A surface that mixes nonpolar side chains with charged ones poses two problems for a binder: it must cover the greasy groups closely enough to displace water, and it must leave the polar groups either solvated or paired. The site considered here, on an SCP-2 sterol transfer family protein from an unclassified bacterium, was of this kind, with methionines and aromatic rings alongside glutamates and lysines. The binder was a nanobody. Every structure and binding outcome described here was predicted by computation, and none was measured.

Target sequence: MAVTCAEIFARMPEQFDAEVAGDWDAKVAYKIEGEGGGNWAMTVSNGSCSVAQGEVDDATATIITDCETWVGIAEGSVEPTTAFMTGKIRIEGNMADVMKAQKVIKRADA

Starting nanobody: DVQLQESGGGLVQAGGSLRLSCAASGSTNNIYALGWWRQAPGKEREFVARIALFRPTTLADSVKGRFTISIDSAENTLALQMNRLKPEDTAVYYCFARTSRSYWGQGTQVTVSS

Residues were numbered sequentially along each chain, without an antibody scheme. In the starting model, the binder's CDR1 loop set Asn29 against target Glu92, Ile31 and Leu34 against Met95, and Tyr32 against Thr81 and Phe84. In CDR2, Leu53 and Phe54 lay among largely nonpolar residues, while Arg55 formed a salt bridge with target Glu79. Each step modified the reference, the best design so far, and was judged against it.

The first step, Tyr32Lys/Phe54Val, was predicted to impair binding severely. Binder Phe54 had rested against target Trp70, Ile73, Pro80, Phe84, Ile89 and Gln102, sharing Phe84 with Tyr32. The variant could not be placed reliably on the target. Removing both rings probably cost much nonpolar contact, although their separate shares were unknown.

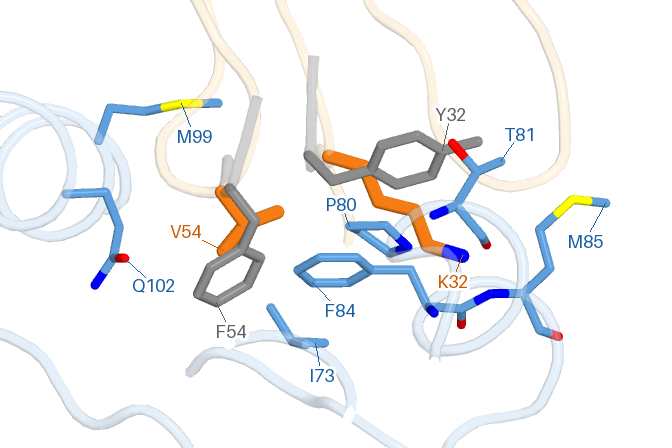
Tyr32Lys/Phe54Val overlaid on the reference pose near target Pro80, Thr81 and Phe84, with old side chains gray, new ones orange and target residues blue. The close-ups each come from a single predicted structure, whose polar contacts are dashed; the discussion ignores those that don't recur across predictions.

With Ala33Ser/Leu53Lys, predicted affinity decreased sharply. Binder Ala33 had only grazed target Met99, whereas Leu53 had sat among Phe84, Ile91, Val98, Met99 and Gln102. No dependable pose emerged. Burying a charge is costly, which made the lysine the likelier cause.

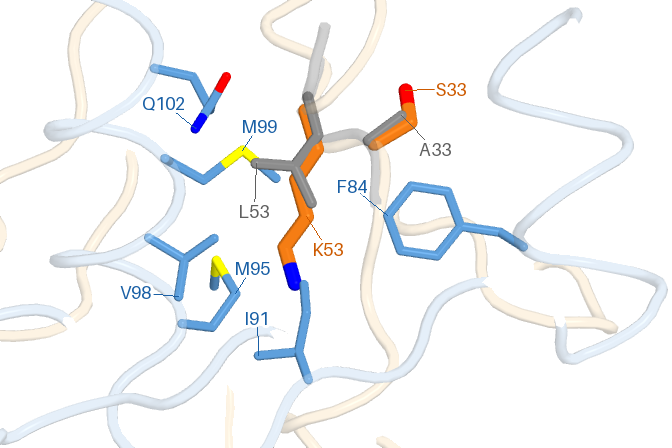
Ala33Ser/Leu53Lys overlaid on the reference pose, with target Phe84, Ile91, Val98 and Met99.

Tyr32Ile/Phe54Ser was predicted to be very harmful. Both rings beside target Phe84 were again removed, and the binder's position became uncertain. Isoleucine kept position 32 nonpolar, but a small, polar serine presumably could not fill the space left at 54.

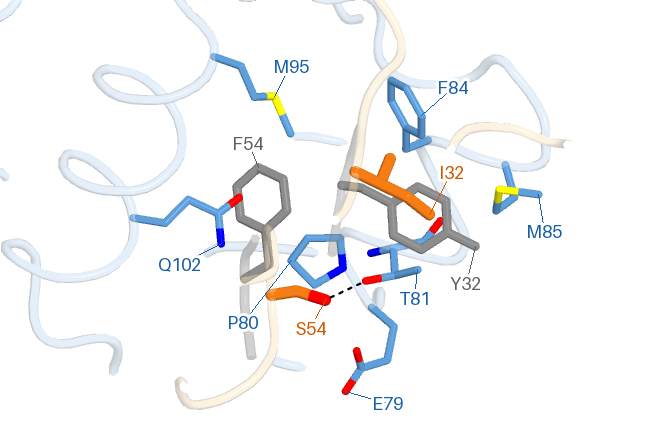
Tyr32Ile/Phe54Ser beside target Pro80, Thr81 and Phe84.

Phe54Leu, made alone, decreased predicted affinity. Although leucine is also hydrophobic, no reliable arrangement replaced the ring's contacts around target Trp70 and Phe84. This suggested that the size or flat shape of phenylalanine mattered too.

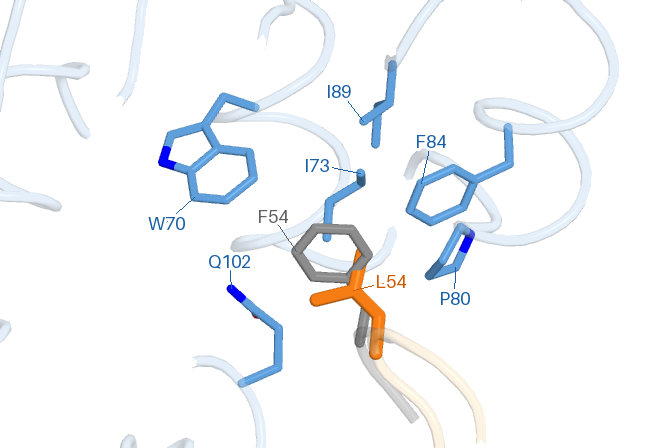
Phe54Leu among target Trp70, Ile73, Pro80, Phe84 and Ile89.

A large decrease in predicted affinity followed Ile51Ala. Binder Ile51 had made only glancing contact with target Met99 and Lys103, so the contacts did not explain why the variant lacked a settled pose. The isoleucine may have supported the shape of CDR2.

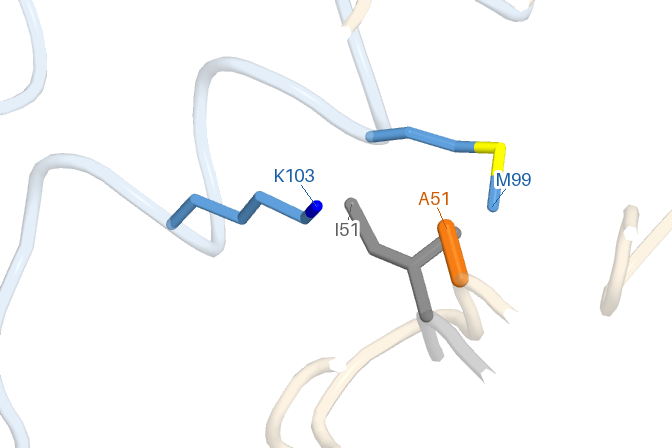
Ile51Ala near target Met99 and Lys103.

The next step, Asn30Val/Ile31Trp, was predicted to impair binding greatly. Binder Asn30 had brushed target Arg90 and Ile91, and Ile31 had leaned on Met95. The modelled complex was unreliable, perhaps because tryptophan crowded the methionine or because valine removed a useful polar group.

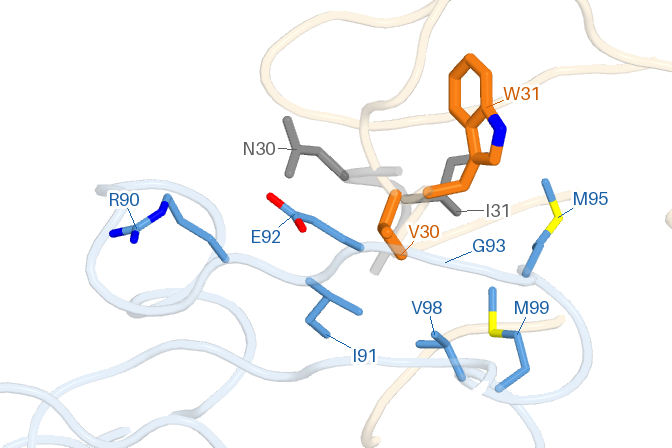
Asn30Val/Ile31Trp with target Arg90, Ile91 and Met95.

Predicted affinity fell steeply with Tyr32Asn/Phe54Trp. No trustworthy pose replaced the original packing around target Phe84. Tryptophan might have been too bulky at 54, but the simultaneous loss of Tyr32 prevented a separate verdict. The starting design remained the reference.

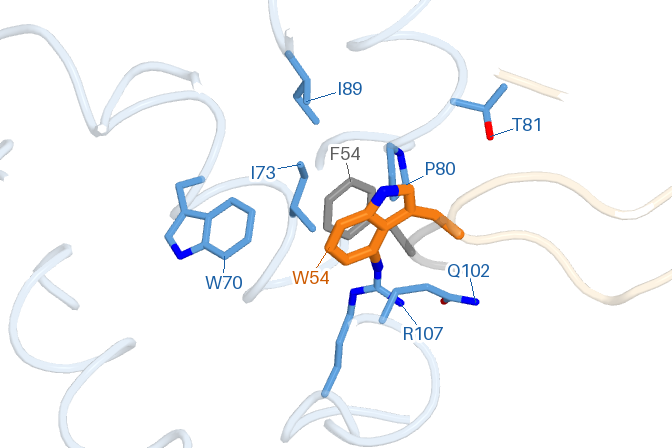
Phe54Trp with target Trp70, Ile73, Pro80 and Ile89.

Asn29Asp/Leu53Val was predicted to improve binding and became the reference. Binder Asp29 kept the contact with target Glu92 and added a hydrogen bond to the backbone of Gly93. Val53 gave up target Ile91 but retained leucine's other partners. Elsewhere, binder Asn30 settled against target Arg90 and formed a backbone-to-backbone hydrogen bond with Ile91, while framework Asn76 reached target Met95. Closer pairing with the target's strand was a plausible explanation, though neither substitution could be credited alone.

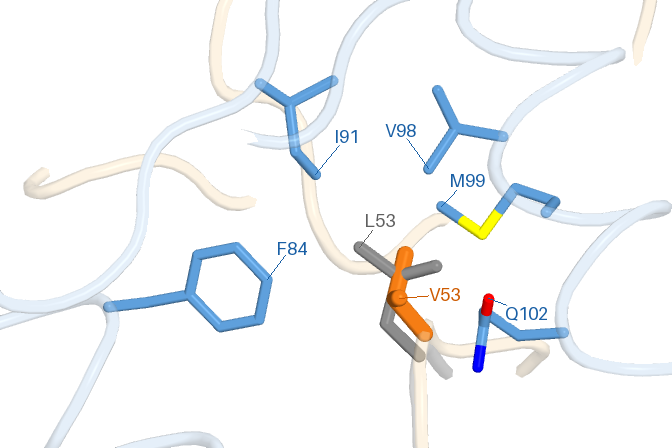
Leu53Val among target Phe84, Ile91, Val98, Met99 and Gln102.

On this background, Ile31Leu/Val53Leu was predicted to be harmful. Binder Leu31 still touched target Met95, and Leu53 regained Ile91. However, binder Ile51 lost its packing against target Lys103, and framework Ser73 lost its hydrogen bond to target Asp97. Restoring a local contact may have come at the price of a poorer overall fit.

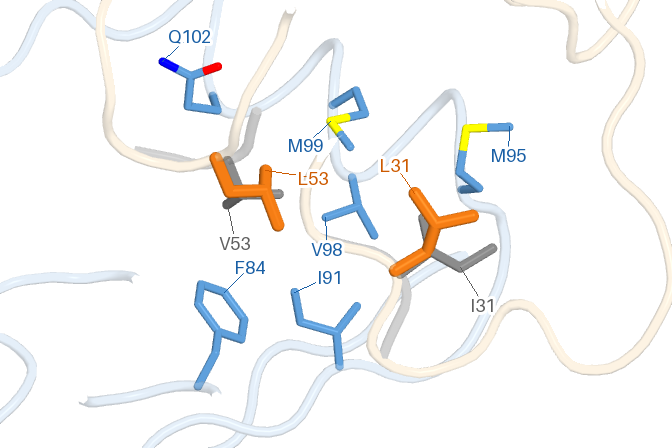
Ile31Leu/Val53Leu with target Phe84, Ile91, Met95 and Met99.

Asn30Arg/Phe54Leu greatly decreased predicted affinity. It altered both the residue bonded to target Ile91 and the ring beside Trp70, leaving no credible pose. Phe54Leu had already been unfavorable alone, so the arginine's contribution was unclear.

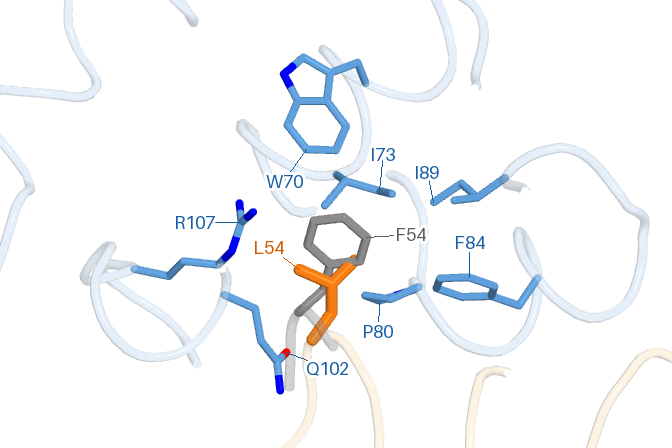
Phe54Leu near target Trp70, Phe84, Ile89 and Gln102.

Binding was predicted to be badly impaired by Ala52Lys/Phe54Glu. Binder Ala52 had scarcely reached target Met99 and Lys103, and the new side chains could not be located with confidence. A carboxylate probably suited the nonpolar surroundings of position 54 poorly, and lysine may have added crowding.

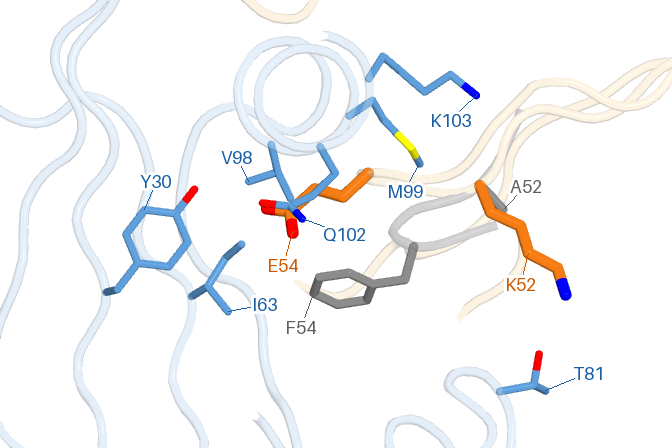
Ala52Lys/Phe54Glu overlaid on the reference pose, with target Met99, Gln102 and Lys103.

In CDR3, Thr99Trp was predicted to be harmful. The threonine had lightly touched target Met85, but tryptophan found no consistent partner. Binder Thr28 gained contact with target Met95 as Asn76 lost it, and the bond from binder Ser73 to target Asp97 disappeared. The added bulk seemed to act indirectly, by shifting the interface.

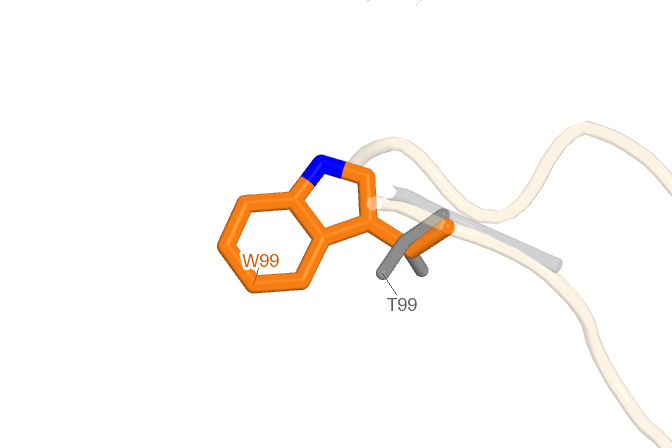
Thr99Trp, with no target residue close enough to be drawn.

Ala33Ile was predicted to be harmless, leaving affinity about unchanged, and was not carried forward. Like alanine, isoleucine merely skimmed target Met99, suggesting room for a larger side chain but little to gain from it.

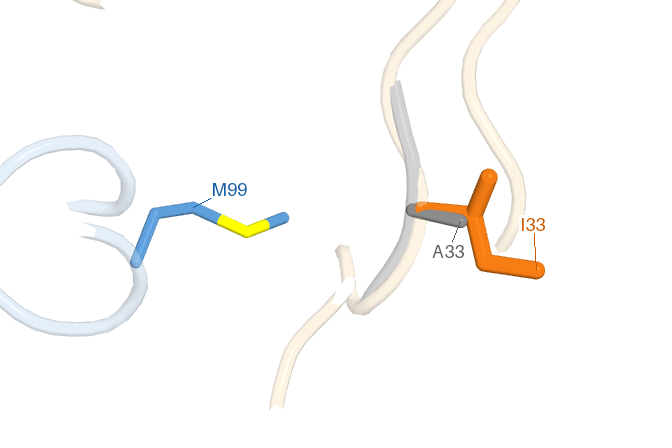
Ala33Ile beside target Met99.

Predicted affinity increased with Ile31Val/Ser100Lys, and both substitutions entered the reference. Binder Val31 preserved the contact with target Met95, while binder Lys100 lay against target Met85, which serine had hardly reached. Binder Thr28 also met Met95, although Asn76 lost a hydrogen bond to the backbone of target Ala96. Lysine's long hydrocarbon stem could have supplied useful packing, but its effect was not separated from that of valine.

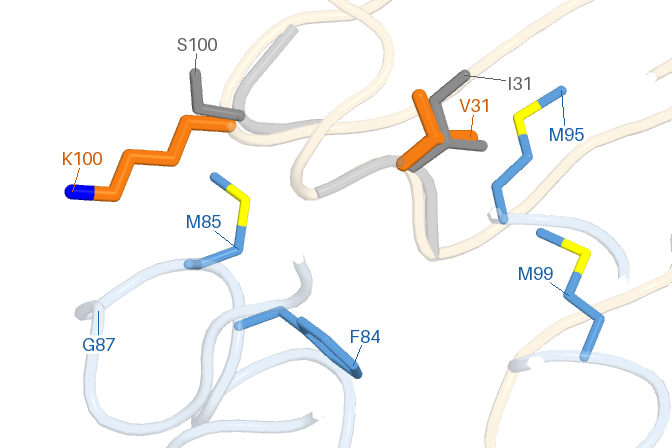
Ile31Val/Ser100Lys with target Phe84, Met85 and Met95.

Thr57Trp was predicted to be helpful and was kept. The threonine's hydrogen bond to target Lys103 gave way to tryptophan packing against both Met99 and Lys103, while binder Ile51 ceased to pack against that lysine. An exposed hydrogen bond competes with water, so covering these long side chains with a broad ring was probably worth more.

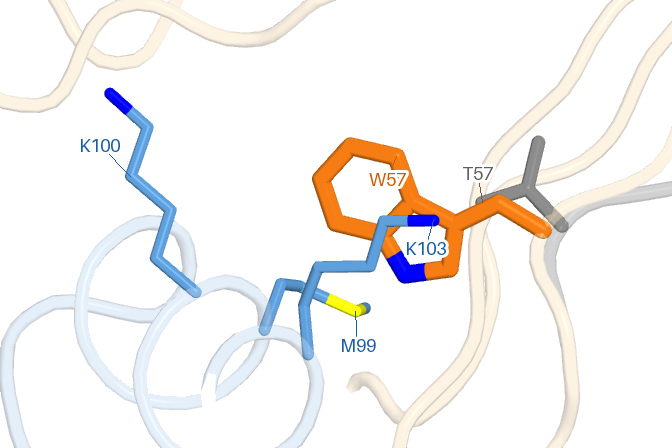
Thr57Trp near target Met99, Lys100 and Lys103.

Asp29Ser/Asn30Gly was predicted to impair binding severely. Binder Ser29 took over the backbone pairing with target Ile91, but the loop's contacts with Arg90, Glu92 and Gly93 vanished, and Gly30 only grazed target Phe84. In the framework, Ile71 lost its backbone hydrogen bond to target Lys100, and Asn76 traded packing against target Met95 for contact with Asn94 and a bond to the Met95 backbone. Smaller side chains and glycine's flexibility may have loosened the fit along the strand.

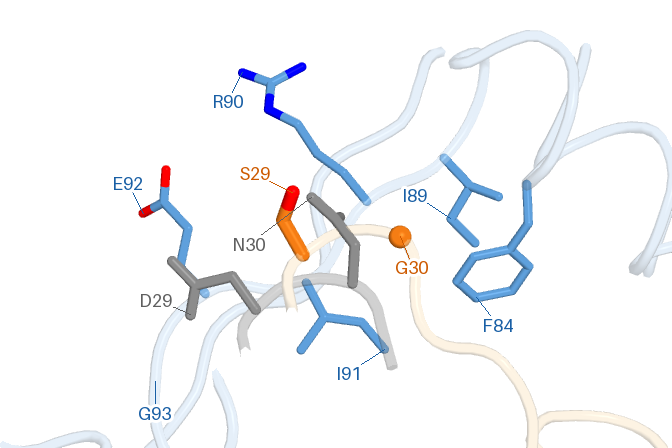
Asp29Ser/Asn30Gly with target Arg90, Ile91, Glu92 and Gly93.

The best design overall therefore carried Asn29Asp/Ile31Val/Leu53Val/Thr57Trp/Ser100Lys. Its predicted binding was far better than that of the starting nanobody, and its interface was modelled with confidence.

Final sequence: DVQLQESGGGLVQAGGSLRLSCAASGSTDNVYALGWWRQAPGKEREFVARIAVFRPWTLADSVKGRFTISIDSAENTLALQMNRLKPEDTAVYYCFARTKRSYWGQGTQVTVSS

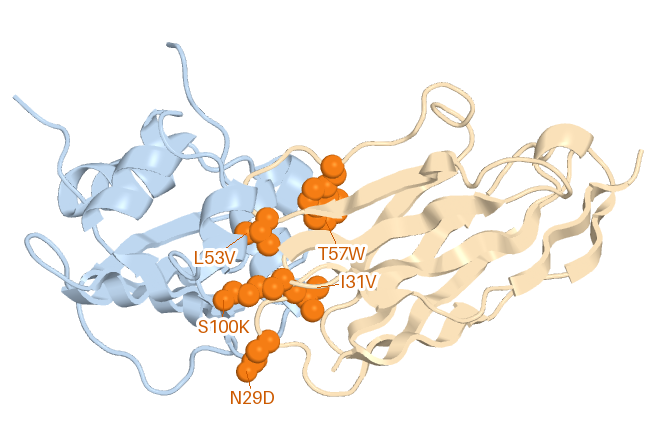
The whole final complex, with the target pale blue, the binder pale orange and side chains that differ from the start as orange spheres.

Taken together, the predictions favored a nonpolar center on the binder: phenylalanine at 54 against the patch around target Trp70 and Phe84, with Tyr32 retained and compact valines at 53 and 31, the latter facing target Met95. Around it they favored Asp29 and Asn30 hydrogen bonding to the target backbone, tryptophan at 57 over target Met99 and Lys103, and lysine at 100 against target Met85, although the valines, aspartate and lysine were introduced only in pairs. They argued against replacing Phe54, trimming Ile51, putting tryptophan at binder position 99, shrinking positions 29 and 30 together, or using combinations that brought charge into the nonpolar center.